The starting design is a 65-residue minibinder modelled against an LGFP repeat protein from Mycobacteriaceae, or possibly one domain of that protein. No binder here has been made or tested, and every structure and binding effect is a computed prediction.

Target: MEGSFRTTCGAILCVLLCTCVSPTANSDVYQDYSTEPNGSHPAVFDSGQTAILTYTPNEAARPTIYGGRSIITYNGPGRGAGYATAQLGATASYVEADWNLGSGGTTSGALALGLYATAIPSGYLGDTLTPDSPAHVVFLDDHFEYGVWQNHGLAVIANVPYGRRFTTETQHVAVYVDKAAGQAWVLGPTGAVYGPFTHPQIKDVTAPYVTVEQFYGNASTDTRVEIQRWRASSDPVNPPMPRQ

Starting binder: MDLSIIRQAVKDINPELFEDADPDEDEDDDWDFKFEPGDYMDVPGVMASYKDIFYFIPFAVLEKL

A model of the two together, with the target as the first chain:
Amino acid sequence: MEGSFRTTCGAILCVLLCTCVSPTANSDVYQDYSTEPNGSHPAVFDSGQTAILTYTPNEAARPTIYGGRSIITYNGPGRGAGYATAQLGATASYVEADWNLGSGGTTSGALALGLYATAIPSGYLGDTLTPDSPAHVVFLDDHFEYGVWQNHGLAVIANVPYGRRFTTETQHVAVYVDKAAGQAWVLGPTGAVYGPFTHPQIKDVTAPYVTVEQFYGNASTDTRVEIQRWRASSDPVNPPMPRQ
Amino acid sequence: MDLSIIRQAVKDINPELFEDADPDEDEDDDWDFKFEPGDYMDVPGVMASYKDIFYFIPFAVLEKL
């Protein structure tokens, strides 16, 4: 048992019964924005972890809660991105989100789900020294990209069309990582499962920082990137199963 | 923009792609290596392709090499 901490078994029974010592204390993260106040920037996820909230280029790009959603509507020149990061006790086995583009959504608006060796610093990924990532998945309106970051560069391993365009409708997407097998899988918004994707970093990199990213590259008053809820876990049991 | 720097950056991103290469074979594989300046997600940098994989290295990263 760490220091002054107590097992909170009564509050989160299934998870906390097994978390009497560090580093296994932090296996699940969950955030549902539906109960968050408008104008807020929640500093603690619903699951209890400190939210590492970063954004670029400045506060105009800061994701903000409105109507039960985390929204980026960056109105400045160039691009904007916002990041919500949780540190888990191990590399996540999955991360999933419910999200949508706003009215008129474009290929420059995206959700990214990523696993990183260290927290994403302030700054857009390409303008900073991006941490190593064995899984960085960018969901756009008509396709996703599975990639890895290594030595501050990106390799896009796959670029996969959905077969249709998604904009304002809620999309459920996920990334699965089987670290022991060195495999990753993607659940797309149609419900199709893609993979396996492989790269040595999946086995070789411990990436306990799970990040959801909202970004856009063209300022448009009609374009928004909205997250309703997301979750991740390093617990290997029973994420949605890949279907081939 | 120096080919040797870009090639090393790509190798640093995906070293397993080069594990089986004889040092002499690496020079023979250069004819499949393509790169050019461009933007990825509105970030300026070098876009490259090699053996059907797309790579992107931001200029901010290359300037530190």

The binder's third strand runs alongside a target strand, with F54 and F56 making backbone hydrogen bonds to target V156 and L154. Nearby, I13 in the binder's first helix rests on target G153, L154 and A155. Binder residues 40 to 43 cover a patch that includes target R79, E145 and F215. Each trial modifies the current lead, the best design so far, and is compared with it.

For the D42G/F54R variant, the interface with the target is predicted to be stronger. Binder R54 keeps the strand pairing with target V156 and adds a salt bridge to E145, while loop residue G42 gives up the aspartate's hold on target R79. The new charge pair is a plausible source of the gain, though the swaps are not tried separately. This variant becomes the current lead.

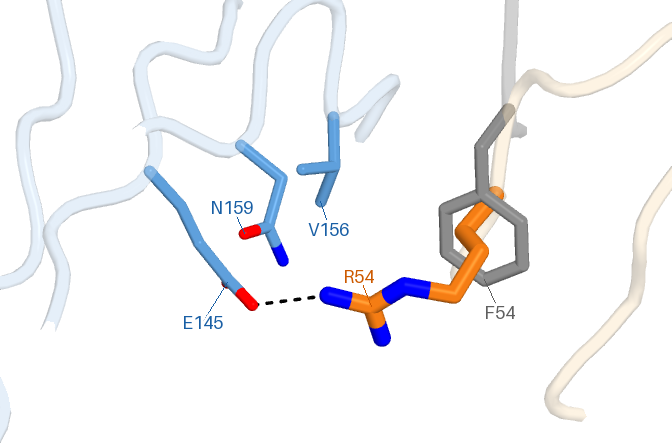
F54R beside target E145, V156 and N159, with the old side chain gray, the new one orange and target residues blue. These views use one predicted model apiece and draw its polar contacts as dashes; the discussion ignores those that don't recur across predictions.

If the binder is given Y55W, it is expected to bind far worse. Binder Y55, in the middle of the paired strand, lies against target A155, and with tryptophan there the model finds no convincing placement for the binder. The larger ring may not fit where the backbones come so close.

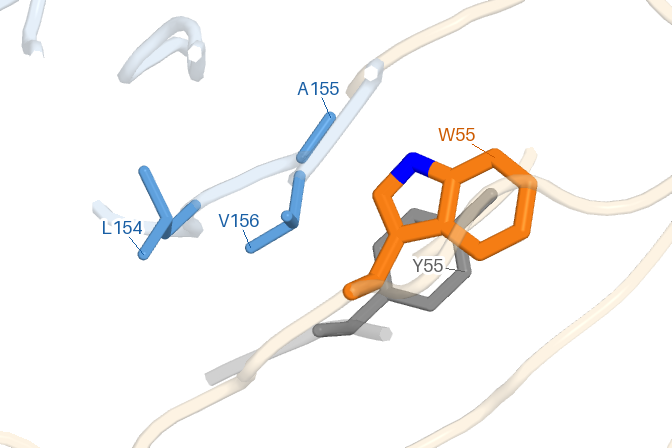
Y55W with target L154, A155 and V156.

The binder bearing M41Y/F56G is predicted to stick about as well as the current lead, and is not adopted. In the loop, Y41 keeps methionine's contact with target F215 but loses H136. G56 sheds the ring that lay on target W149 and L154, yet retains its backbone bond to L154. The ring may be dispensable, or one swap may offset the other.

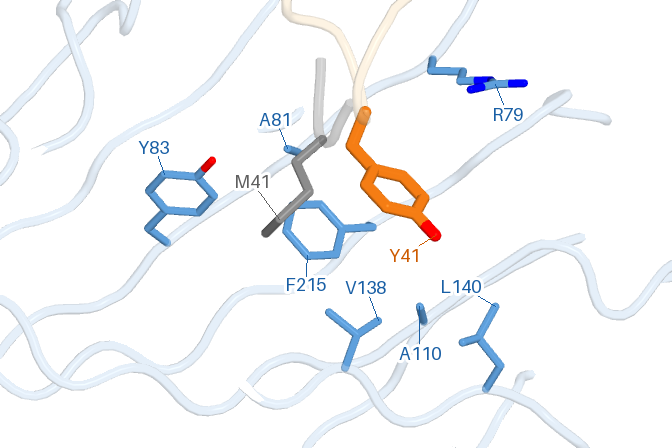
M41Y among target residues including R79, V138, L140 and F215.

For the P15Q variant, the modelled interface is weaker. Binder P15 only grazes target Q150, and glutamine makes no lasting contact, so the contacts explain little. Proline may help by stiffening the loop after the first helix.

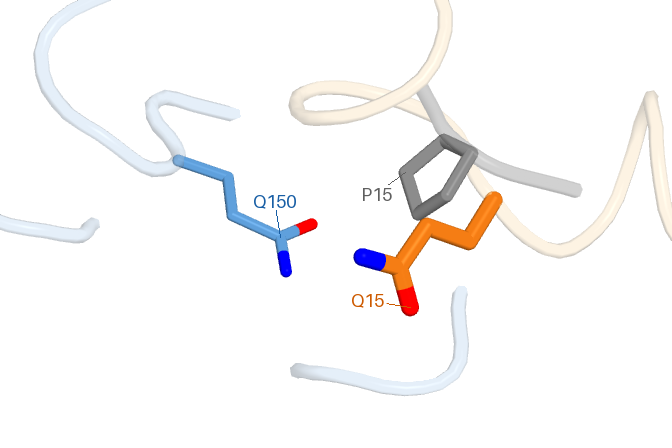
P15Q near target Q150.

Given I13H, the binder is predicted to bind far worse. Binder I13 nestles against target G153 and A155, whereas the histidine variant has no reliable bound position. A polar ring is probably a poor substitute for a compact hydrocarbon on this surface.

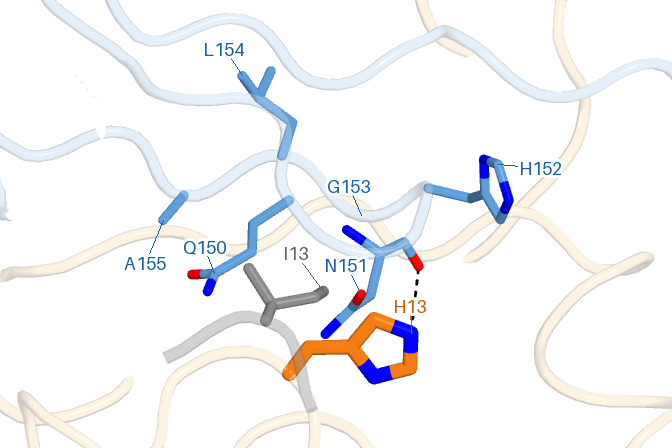
I13H with target residues Q150 through A155.

The binder bearing I13M/V61D is computed to stick far worse than the current lead. Besides changing position 13, it puts a charge in the second helix, where V61 touched target L129 and H152. No dependable complex emerges, and either the flexible methionine or an aspartate pressed against leucine could be responsible.

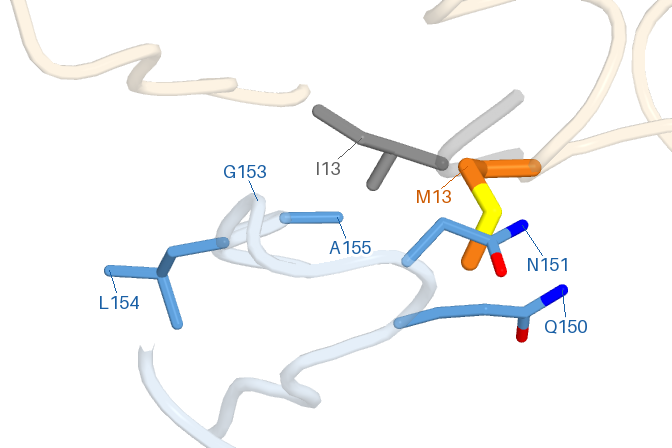
I13M, laid onto the earlier design's pose, with target Q150, N151, G153, L154 and A155.

For the D39N/P58R variant, the predicted interface is far weaker. Binder D39, in the first strand, only brushes target R79, as P58 in the third strand brushes H152 and G153. With an acid removed and a long basic side chain added, the binder's placement becomes uncertain, and this pair alone cannot show why.

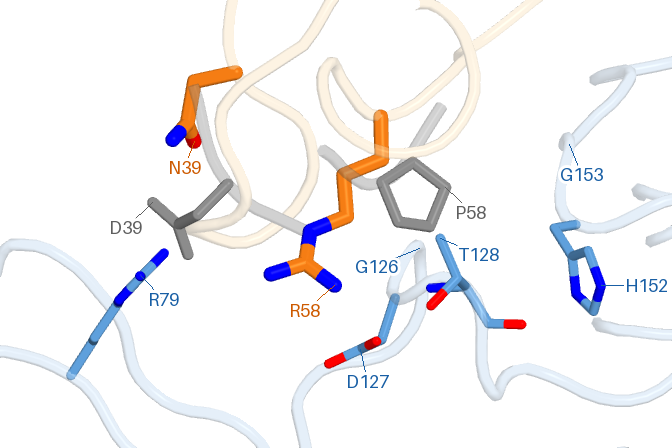
D39N/P58R with target R79, G126, D127, T128, H152 and G153.

If the binder receives G42Q/R54D, it is expected to bind worse. Q42 leans on target R79, while D54 keeps its backbone bond to V156 but loses both the packing there and the salt bridge to E145. Binder F56 also leaves target W149. Setting one acid near another is a likely cost, though the glutamine may contribute.

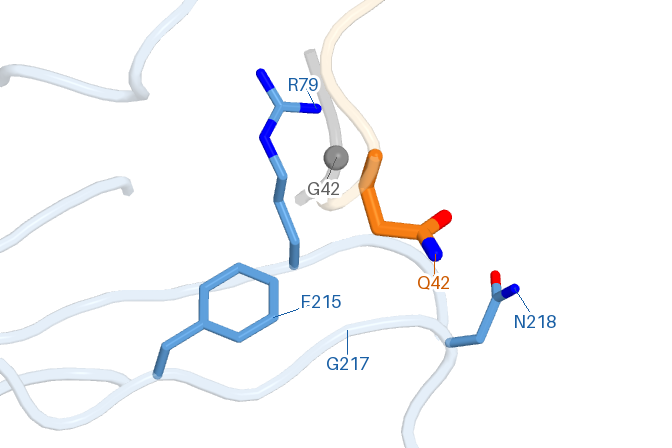
G42Q, with the old binder laid onto the new pose, near target R79, F215, G217 and N218.

The binder bearing P58R alone is predicted to stick far worse than the current lead, again without a trustworthy bound position. This swap is therefore enough to do the damage without D39N. Since proline only skims target H152 and G153, its value may lie in its small size or in shaping the end of the binder's strand.

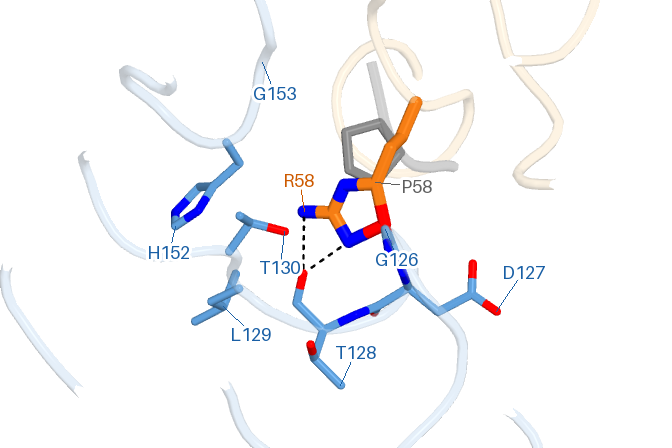
P58R with target G126 through T130, H152 and G153.

For the M41H variant, the interface is predicted to be stronger. Methionine lay on target H136 and F215; histidine keeps F215, reaches L140, and hydrogen bonds to E145 and, through its backbone, to R79. The binder shifts, bringing its D39 and Y40 into hydrogen bonds with target N218 and E145, while R54 loses its salt bridge and Y40 and F56 leave target W149. A ring that can both pack and bond seems to suit this partly greasy, partly charged patch. M41H joins the current lead.

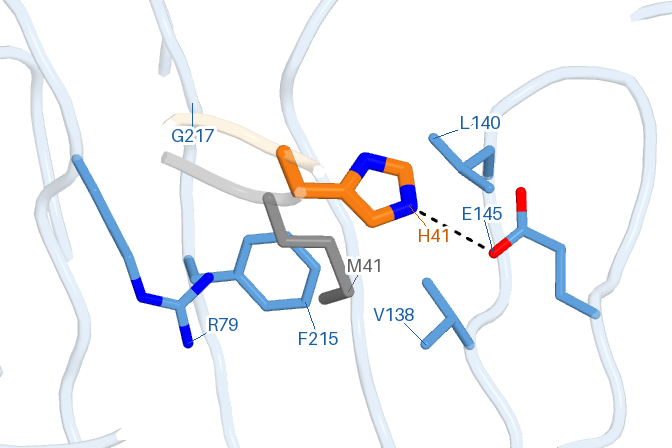
M41H, with the old binder laid onto the new pose, among target R79, V138, L140, E145, F215 and G217.

Given E16D, the binder is expected to bind about the same. The shorter loop residue draws back from target P200, while binder A60 picks up target D127. The P200 contact appears to matter little, and E16 stays.

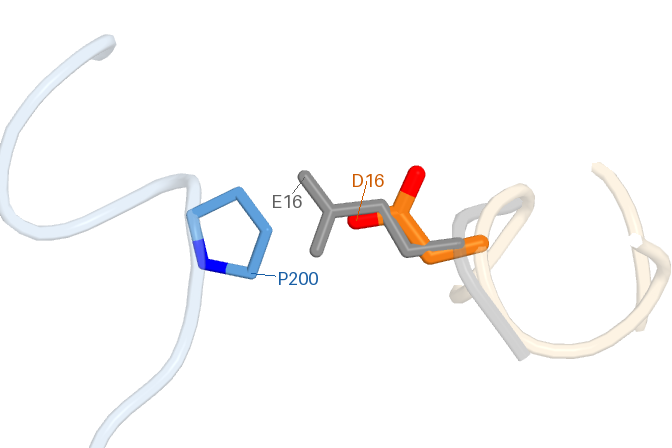
E16D near target P200.

The binder bearing R54K is modelled to stick about as well as the current lead, which keeps its arginine. Both residues are positive and, in this pose, hold the target only through the backbone bond to V156. Binder V43 loses touch with target R79 at no evident cost.

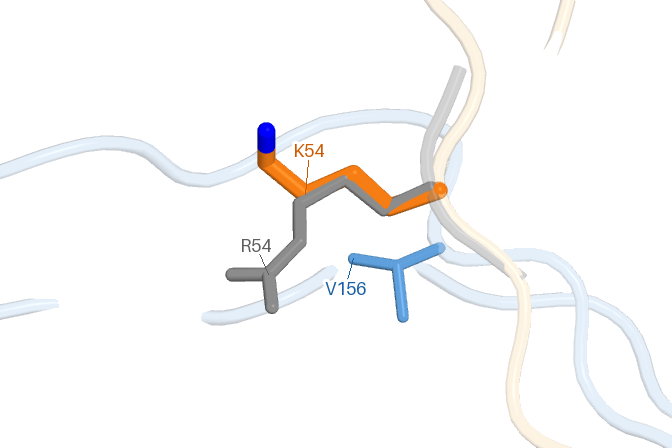
R54K beside target V156.

For the R54N/F56N variant, the computed interface is far weaker. Both backbone bonds to the target strand survive, but the positive charge and the packing on target L154 are gone, as is binder H41's bond to R79. Strand pairing alone seems insufficient. Because glycine was tolerated at 56 in another combination, the missing ring is not a full explanation.

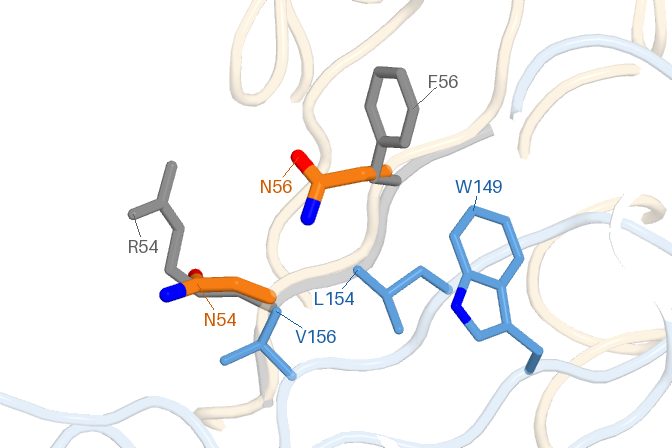
R54N/F56N with target W149, L154 and V156.

If the binder is given N14F, it is predicted to bind better. The loop asparagine barely reached target H199, whereas phenylalanine spreads over Q150, G153 and L154. Binder I13 moves off G153 and forms backbone bonds to Q150 and N151, while binder D12 and E16 release N151 and P200. The ring probably helps by covering exposed surface at the start of the target strand. N14F is carried into the current lead.

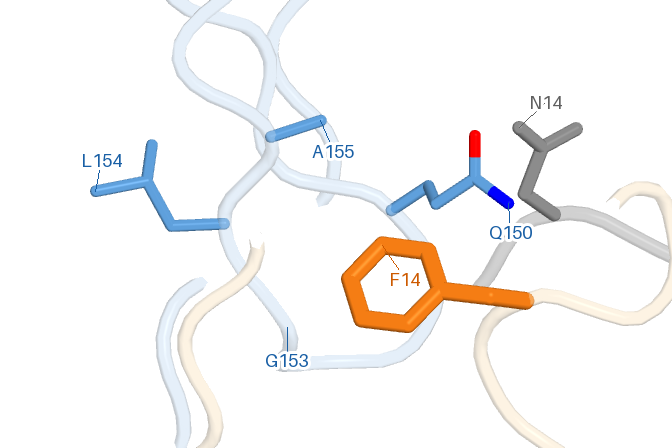
N14F, with the old binder laid onto the new pose, against target Q150, G153, L154 and A155.

The binder bearing K34I is expected to stick about as well as the current lead. Neither side chain at this loop position makes lasting contact with the target, so the added hydrophobic surface has no partner there. K34 stays.

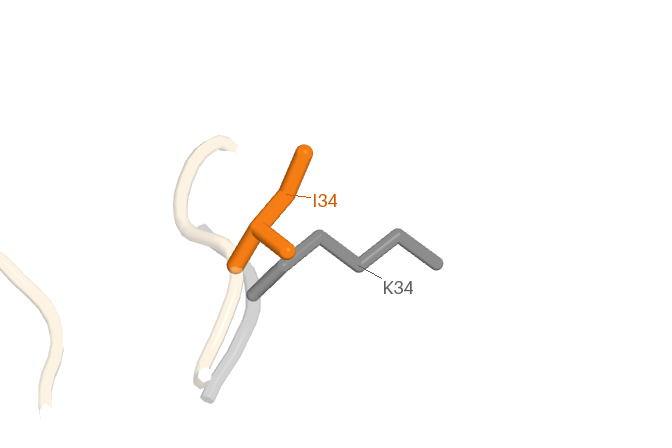
K34I, with no target residue close enough to draw.

For the V43I/E63K variant, the predicted interface is about as strong as before. In the binder's second strand, I43 keeps target R79 but loses valine's contacts with Y124 and L125, while position 63 in the second helix stays clear of the target. Neither swap is kept.

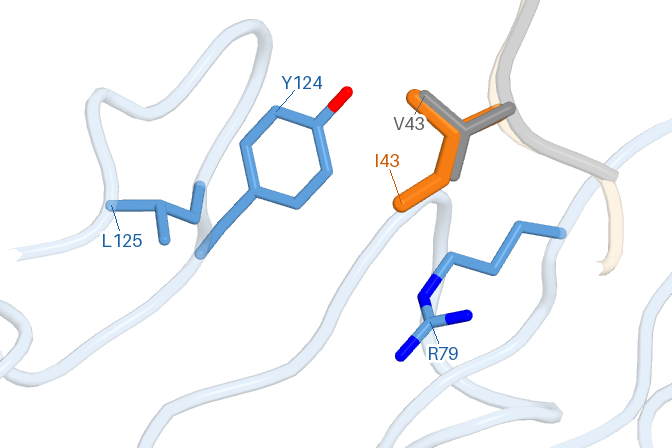
V43I with target R79, Y124 and L125.

Given I13A/G38V, the binder is predicted to bind worse. A13 retains the backbone bond to target Q150 but lets go of N151, and binder F14 slides from G153 and L154 onto A155. New hydrogen bonds from binder Y55 to the target backbone do not make up the difference. Alanine may be too small to seat this region, although V38, away from the target, could also strain the first strand.

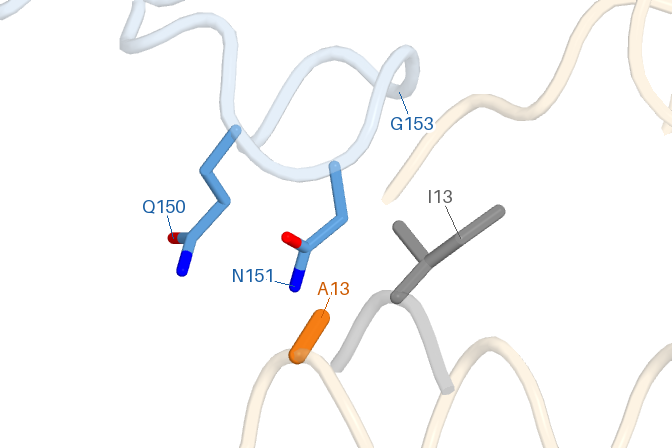
I13A with target Q150, N151 and G153.

The binder bearing E63K alone is computed to stick about as well as the current lead. Neither glutamate nor lysine holds the target from this helix position, which probably explains why reversing the charge matters so little. E63 stays.

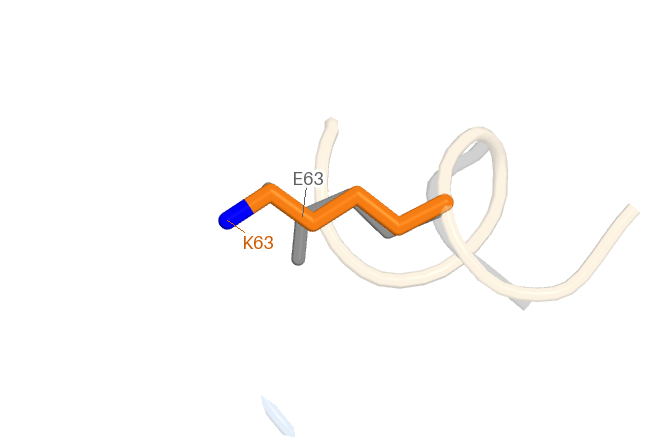
E63K, with no target residue near enough to be shown.

The best design overall carries N14F/M41H/D42G/F54R. It is predicted to bind far better than the starting design, with a confidently modelled interface in which binder R54 again forms its salt bridge to target E145.

Final binder: MDLSIIRQAVKDIFPELFEDADPDEDEDDDWDFKFEPGDYHGVPGVMASYKDIRYFIPFAVLEKL

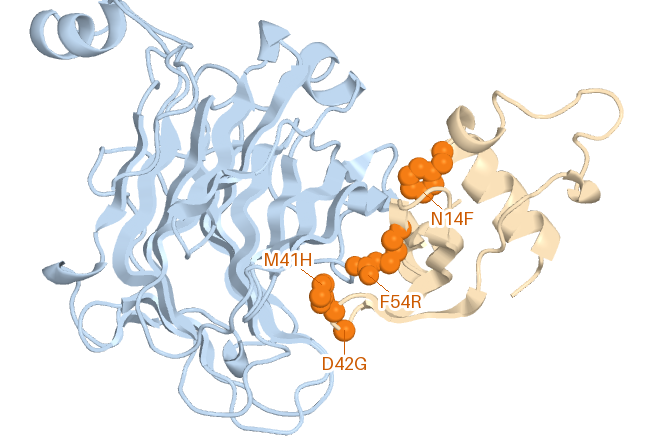
The whole final complex, with the target pale blue, the binder pale orange and the side chains that differ from the start as orange spheres.

The predictions favor a binder that pairs its strand with target L154 and V156 through positions 56 and 54, then supports that pairing with side chains. Around target E145, they favor histidine at binder position 41, which also packs on L140 and F215, and arginine or lysine at 54, with Y40 supplying another hydrogen bond in the best design. Over target Q150 to L154, they favor phenylalanine at 14 next to isoleucine at 13, a position where every replacement, alone or paired, does worse.

The modelled results argue for keeping P15, Y55 and P58, and particularly against tryptophan at 55, arginine at 58 and histidine at 13. An acid at 54 or 61, or asparagines at both 54 and 56, also look unfavorable, though that evidence comes from paired swaps. Changes at 34 and 63, which do not engage the target, bring no predicted gain.